Student: An exposed phenylalanine, one helical turn from a tryptophan, marks this site on an M67 family metallopeptidase from Actinomycetota.

The target sequence is: MVELDTLFAKEIVEHGLREFPNEACGLIAGTDGSAVKVFTMRNMDESAMSYRLDPTEQLRVTKEIEEAGSELWGIYHTHTHTEAYPSETDRDRARWVQPFYPDVYYLVVSLSDRDSPVVRAFRITDGEVAEEELTIR

The starting design, a 93-residue minibinder, is: NKELHKKKVLEAAEETVEALKNKDADKLLELYEVIKKLFEIVKDSKDKIENAATTLILYLAFAIISFFQGMSDKSIKELAEFLKELAEEVKKV

This is the structural model for those sequences.
Amino acid sequence: MVELDTLFAKEIVEHGLREFPNEACGLIAGTDGSAVKVFTMRNMDESAMSYRLDPTEQLRVTKEIEEAGSELWGIYHTHTHTEAYPSETDRDRARWVQPFYPDVYYLVVSLSDRDSPVVRAFRITDGEVAEEELTIR
Amino acid sequence: NKELHKKKVLEAAEETVEALKNKDADKLLELYEVIKKLFEIVKDSKDKIENAATTLILYLAFAIISFFQGMSDKSIKELAEFLKELAEEVKKV
Repeated sequence: MVELDTLFAKEIVEHGLREFPNEACGLIAGTDGSAVKVFTMRNMDESAMSYRLDPTEQLRVTKEIEEAGSELWGIYHTHTHTEAYPSETDRDRARWVQPFYPDVYYLVVSLSDRDSPVVRAFRITDGEVAEEELTIR
Repeated sequence: NKELHKKKVLEAAEETVEALKNKDADKLLELYEVIKKLFEIVKDSKDKIENAATTLILYLAFAIISFFQGMSDKSIKELAEFLKELAEEVKKV
């Protein structure tokens, strides 16, 4: 079971709504298995169908996370037209990340109904998607 | 040996910076495999030197991953310079 503070879920959804119709993305820091900070980031693709984090910004955020004594807890992005589920591209990217961050959560937000955003959490192991029960509170 | 692991990670960092600047995809893929192995050695250490090495490995990993996901020439140069700065910080530990 994965818990996410309502304020962080709201921050992620609001970021997605601000960037709509482009996908939004970012990183989430955690301590002791709990999310503690959201880093909203630029989607370098500027696209409604894909996302790409700014690599220099990603490194700076990673450095900040480590210096705070925290860890990378999650990676999030929004889908503007499709369900909240990792794409084949997302699964392929996760293969590269997995050796270094085997416990990271992938949060996918669907804004296909902007009045009723859906947030889902996943683990991706060897390209296989496993949904985690997410509790927002 | 903590100092040996630090030395190996710093050598990998230097090679990664050079390979990024040269856009040497084959070398970057080789280095990705090298840093995966180094990470497995140091990732669970509670030692300051090995923690610094682990942090640098994570930076190298993201840089290599970003290269293969597509980067502009400007972004590659900025990333390479940022990695050089991080490697210098690790040398001081």

How do they fit together?

Tutor: Every structure and outcome here is computed, and nothing is measured. Binder helices 2 and 3 surround that phenylalanine, target Phe100, and the nearby Trp96. Binder helices 3 and 4 cover another target helix, which carries Pro55, Leu59, Thr62 and Lys63. All edits are to the binder, and the starting design is the current lead.

Student: Where does the Glu89→Gly mutant land relative to it?

Tutor: On par in the predictions. Glu89, on binder helix 4, forms a salt bridge with target Lys63, whereas glycine makes no lasting contact. That particular bridge apparently contributes little, and the lead is unchanged.

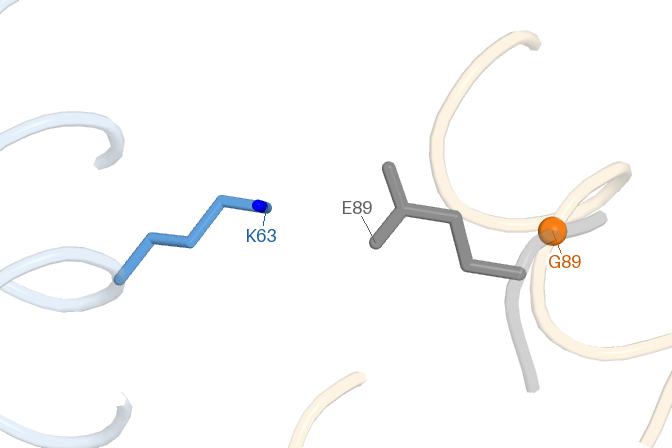
Glu89→Gly beside target Lys63, with the old side chain gray, the new one orange and target residues blue. Dashes in these pictures mark polar contacts in a single prediction; a bond that most other predictions lack is treated as absent in the text.

Student: Is binding better after Leu58→Trp, or not?

Tutor: No, it's predicted to be far worse. Leu58, on binder helix 3, rests against target Phe100 and Tyr101. The mutant can't be placed reliably on the target, so its contacts are unknown. The large indole may simply not fit, and leucine stays.

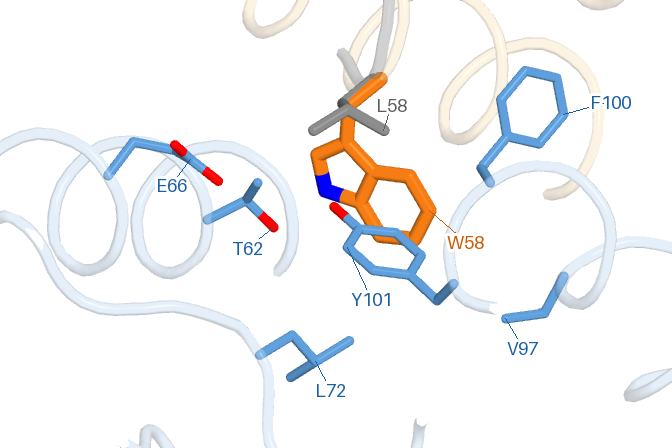
Leu58→Trp laid onto the earlier design's pose, among target Thr62, Glu66, Leu72, Val97, Phe100 and Tyr101.

Student: Does Glu40→Thr strengthen or weaken the complex?

Tutor: Neither, as modelled. Glu40, on binder helix 2, only grazes target Pro99, and threonine has no consistent partner. There seems little to lose here, and the edit is left out.

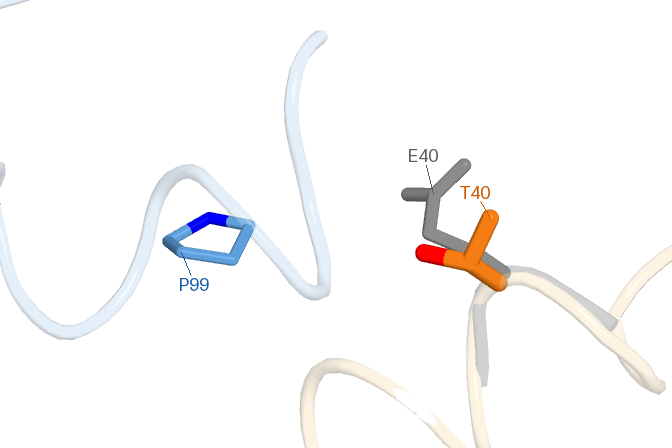
Glu40→Thr near target Pro99.

Student: Where does a mutant with both Tyr59→Phe and Ibe65's replacement, Ile65→Val, land?

Tutor: Below the current lead in predicted binding, so neither is kept. Both sit on binder helix 3. Phenylalanine, like tyrosine, lies against target Leu59, Thr62 and Lys63. Isoleucine touches target Trp96 and Val97, but the shorter valine reaches only Trp96. The cost could come from that lost packing, the missing tyrosine hydroxyl, or both.

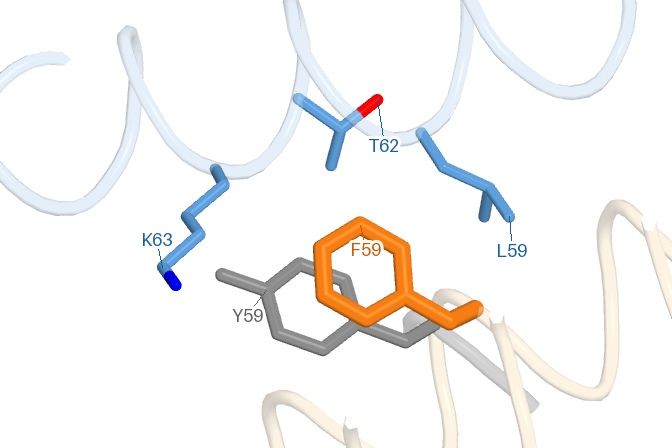
Tyr59→Phe with target Leu59, Thr62 and Lys63.

Student: Is binding any better after Gln69→Trp?

Tutor: No better; the prediction is about the same. At the end of binder helix 3, either side chain leans on target Arg93. Indole rings can pair well with arginine, but this one brings no evident advantage, so glutamine remains.

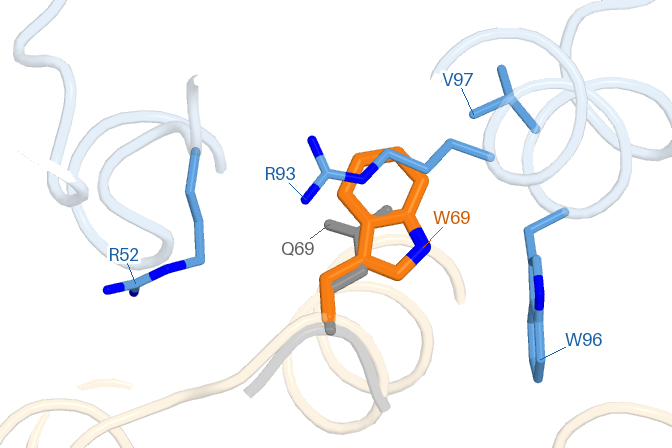
Gln69→Trp with target Arg52, Arg93, Trp96 and Val97.

Student: Does Phe82→Asp make the complex stronger or weaker?

Tutor: It's expected to do neither. Phe82, on binder helix 4, covers target Leu59 and Arg60, while aspartate instead hydrogen-bonds to target Thr56. The polar contact may offset the lost packing. The lead keeps phenylalanine.

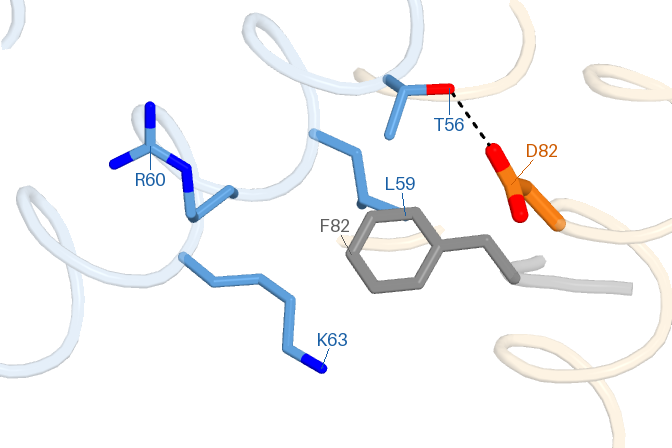
Phe82→Asp with target Thr56, Leu59, Arg60 and Lys63.

Student: Where does Ile65→Met stand against the current lead?

Tutor: Below it, as computed. Methionine touches target Trp96 and Val97 just as isoleucine does, so the contacts don't explain the drop. Perhaps the stiffer, branched isoleucine fills this hydrophobic spot more snugly. It stays.

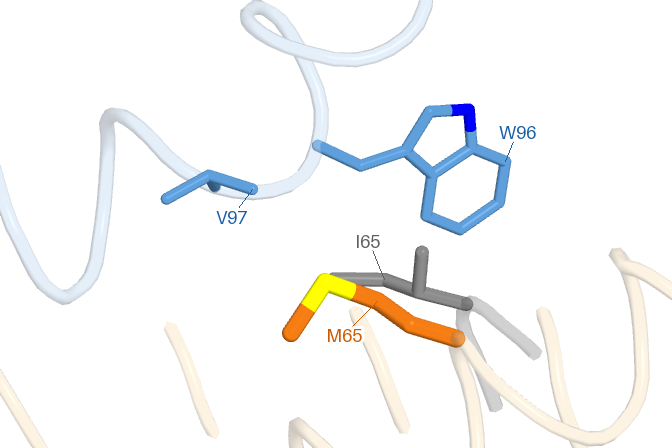
Ile65→Met against target Trp96 and Val97.

Student: Does binding improve with Tyr59→Trp?

Tutor: No, predicted binding is worse, and the edit is dropped. Tryptophan retains the contacts with target Leu59, Thr62 and Lys63 and adds a hydrogen bond to target Glu66. However, binder Ser66 loses touch with target Pro55. The bigger ring may shift how helix 3 sits, so a local gain needs checking against the whole interface.

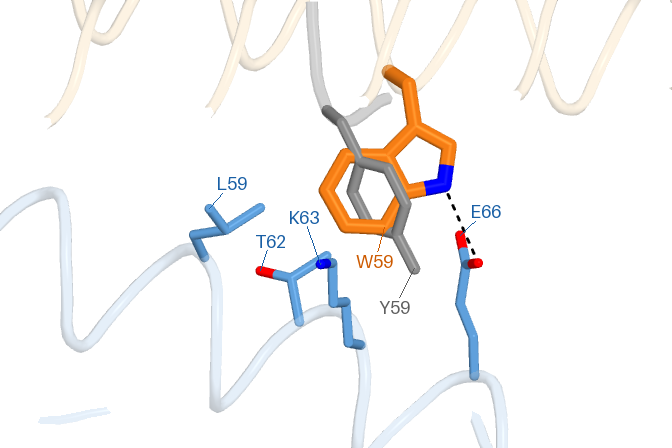
Tyr59→Trp with target Leu59, Thr62, Lys63 and Glu66.

Student: Does Leu58→Met strengthen or weaken the complex?

Tutor: It weakens the modelled complex. Methionine still meets target Tyr101 but gives up Phe100. Elsewhere, binder Glu78 gains a hydrogen bond to target Thr56, and binder Gln69 leaves target Arg93. The lost packing plausibly outweighs the new bond, and the lead stands.

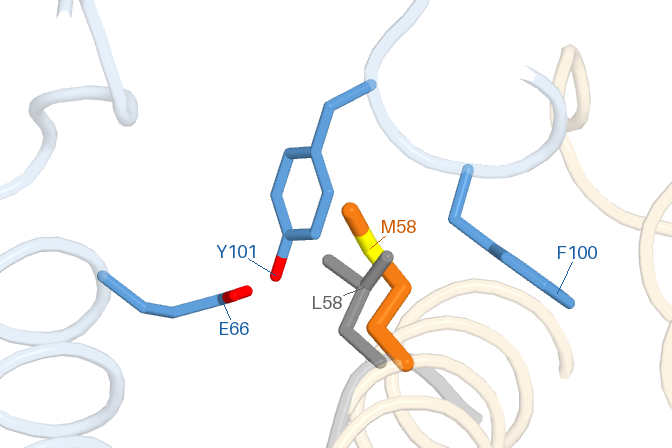
Leu58→Met with target Glu66, Phe100 and Tyr101.

Student: Where does the Leu86→Glu mutant land?

Tutor: Far above the current lead in the predictions, so it takes over. Leu86, on binder helix 4, lies against target Lys63 but offers nothing to its charge. Glutamate preserves the packing and adds a salt bridge. Along the same helix, Glu78 now hydrogen-bonds to target Thr56, which binder Leu79 also touches. Matching the lysine's charge from here probably helps seat the helix.

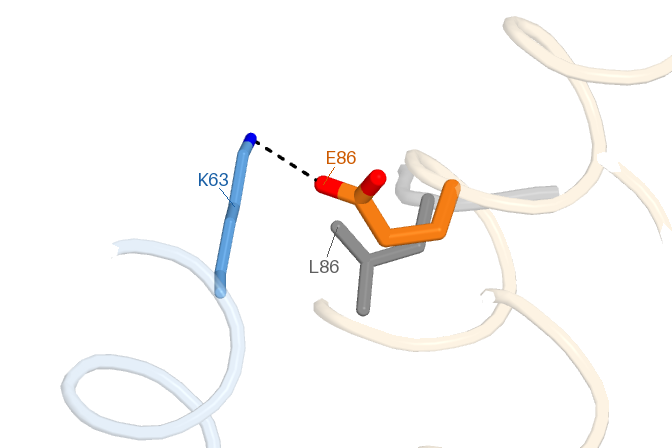
Leu86→Glu beside target Lys63.

Student: With Glu86 in place, is binding better after Glu78→Tyr?

Tutor: Not better; it's computed to be essentially unchanged. Tyrosine stays against target Thr56 but loses glutamate's hydrogen bond to it. That suggests the bond isn't the main source of the preceding gain. Glu78 is retained.

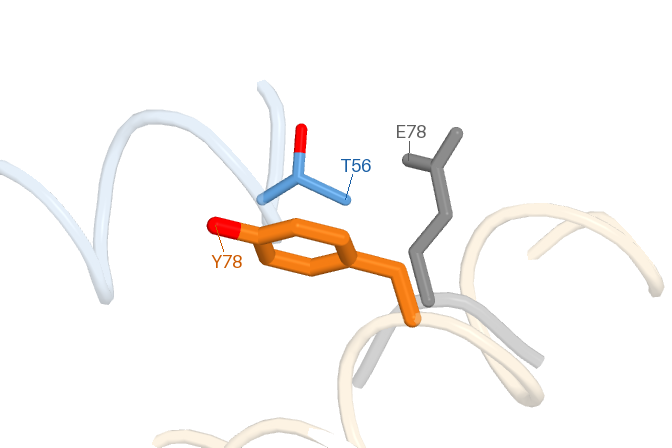
Glu78→Tyr beside target Thr56.

Student: Do Val42→Ile and Leu58→Lys together strengthen or weaken the complex?

Tutor: They strengthen it, by prediction, and both are carried forward. Position 42, on binder helix 2, has no persistent target contact with either side chain. Lys58 gives up target Phe100, keeps Tyr101 and forms a salt bridge with target Glu66. A hydrocarbon stem with a charged tip suits a spot between a ring and an acid. Lysine therefore looks the likelier contributor, but no mutant separates the two edits.

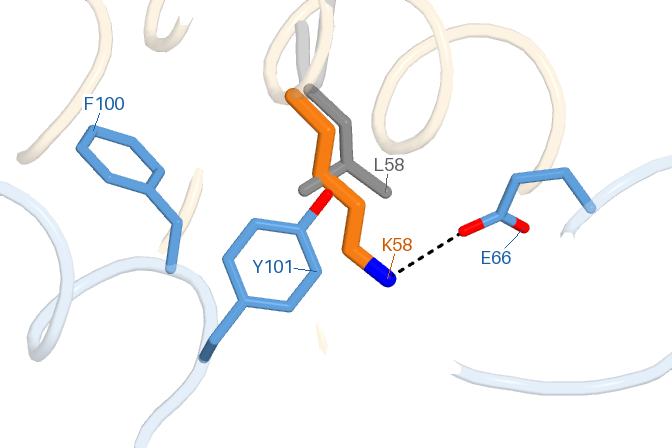
Leu58→Lys with target Glu66, Phe100 and Tyr101.

Student: Where does Asn51→Gln fall relative to the current lead?

Tutor: Level with it, as modelled. Neither amide engages the target steadily from this part of binder helix 3, so the extra length presumably changes little. Asparagine stays.

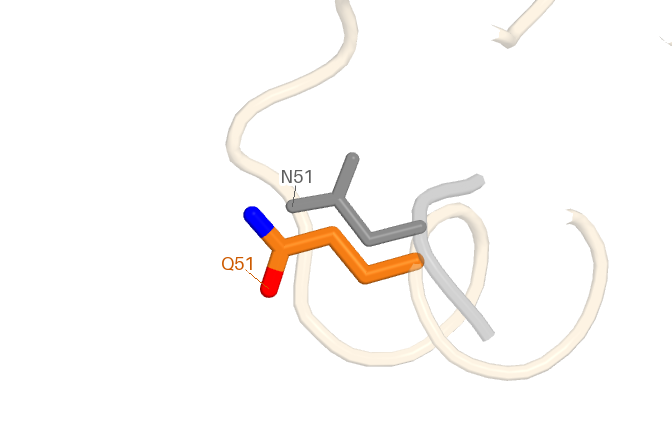
Asn51→Gln, with no target residue close enough to be drawn.

Student: Is binding better after Lys58→Arg, or not?

Tutor: It's predicted to be much the same, so lysine remains. Arginine also lies along target Tyr101, but trades the Glu66 salt bridge for a hydrogen bond to the backbone of target Phe100. The bridge itself seems replaceable when a long, positive side chain finds another polar partner.

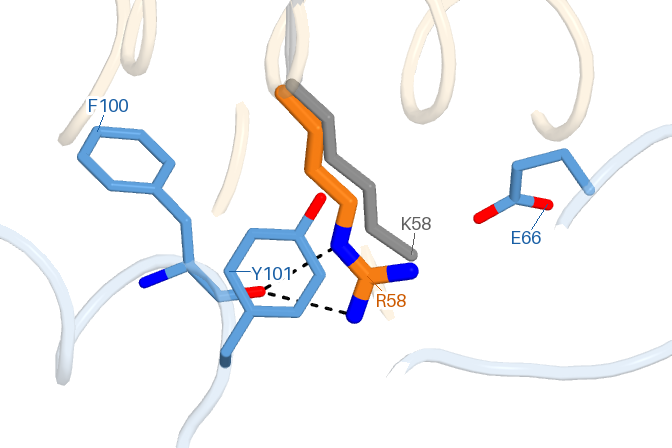
Lys58→Arg with target Glu66, Phe100 and Tyr101.

Student: Does Phe62→Ile tighten or loosen the complex?

Tutor: It tightens it in the predictions, and this mutant becomes the current lead. Phe62, on binder helix 3, contacts target Gln58, Leu59, Thr62 and Tyr101. Isoleucine keeps all but Tyr101, and binder Thr55 gains a hydrogen bond to target Glu66. The smaller side chain may let the helix settle more comfortably against the target.

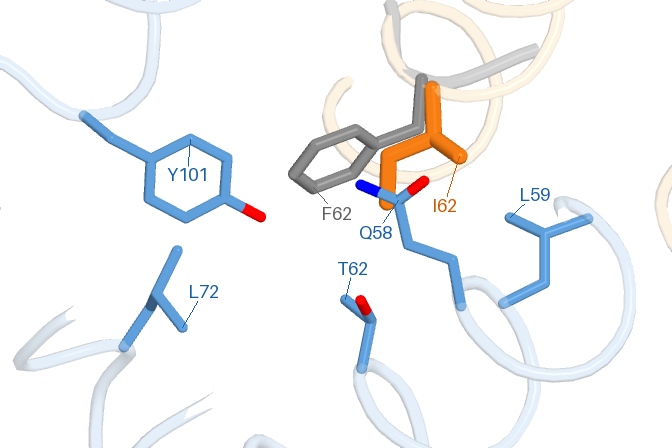
Phe62→Ile among target Gln58, Leu59, Thr62, Leu72 and Tyr101.

Student: Where does the Phe39→Val mutant land?

Tutor: On par in computed binding. Phe39, on binder helix 2, touches target Pro99 and Phe100. Valine reaches only Phe100, and binder Gln69 slips off target Arg93. Those lost contacts appear dispensable, though the lead keeps phenylalanine.

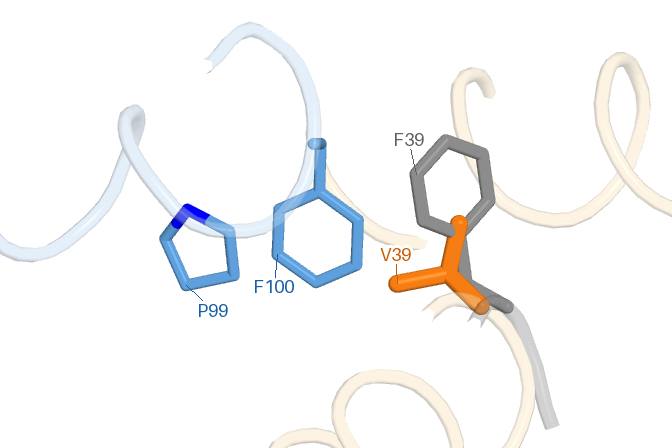
Phe39→Val with target Pro99 and Phe100.

Student: Is binding improved by Leu29→Phe?

Tutor: No, it's expected to stay about the same. Both side chains meet target Trp96 from binder helix 2, and binder Gln69 again loses target Arg93. An aromatic ring seems to add nothing over leucine, which stays.

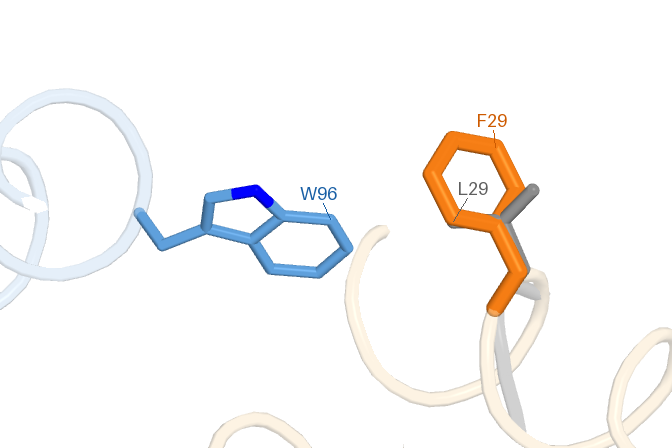
Leu29→Phe beside target Trp96.

Student: Does Leu79→Ser strengthen or weaken the complex?

Tutor: Neither, according to the prediction. Leu79, on binder helix 4, sits against target Pro55, Thr56 and Leu59, while serine merely brushes Pro55 and Leu59. The contacts don't explain why that loss is tolerated. The edit isn't adopted.

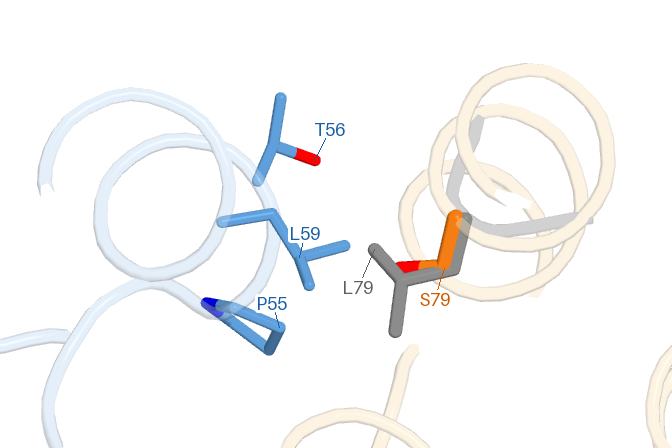
Leu79→Ser with target Pro55, Thr56 and Leu59.

Student: Which design is best overall?

Tutor: The one carrying Val42→Ile, Leu58→Lys, Phe62→Ile and Leu86→Glu. It's predicted to bind far better than the start, and its interface is modelled with confidence.

Its sequence is: NKELHKKKVLEAAEETVEALKNKDADKLLELYEVIKKLFEIIKDSKDKIENAATTLIKYLAIAIISFFQGMSDKSIKELAEFLKEEAEEVKKV

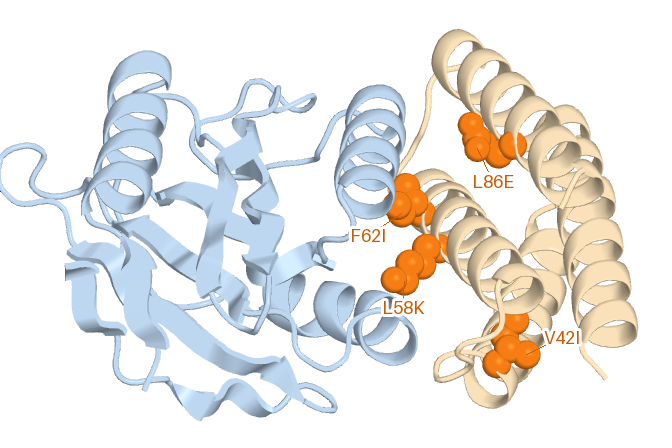
The whole final complex, with the target pale blue, the binder pale orange and side chains that differ from the start as orange spheres.

Student: So what does this target want from a binder?

Tutor: The predictions favor a hydrophobic core with complementary charges beside it. Binder Leu29, Tyr32, Ile65 and Phe68 gather around target Trp96, while binder Tyr32, Ile35, Ile57 and Ala61 help enclose target Phe100, though most of these positions go unvaried. Against the target's Leu59 and Thr62, the preferred binder residues are tyrosine at 59 and the compact isoleucine at 62.

For charge, they favor glutamate at binder 86, facing target Lys63. The best-placed designs also have lysine or arginine at binder 58, along target Tyr101 and near Glu66, always accompanied by binder Ile42. Binder positions 29, 39, 40, 51, 69, 78, 79, 82 and 89 each tolerate the one substitution tried, without a predicted gain.

The predictions argue against tryptophan at binder 58 or 59, methionine at 58 or 65, and Phe59 combined with Val65. Along helix 3, shape and a suitable polar partner appear to matter more than bulk.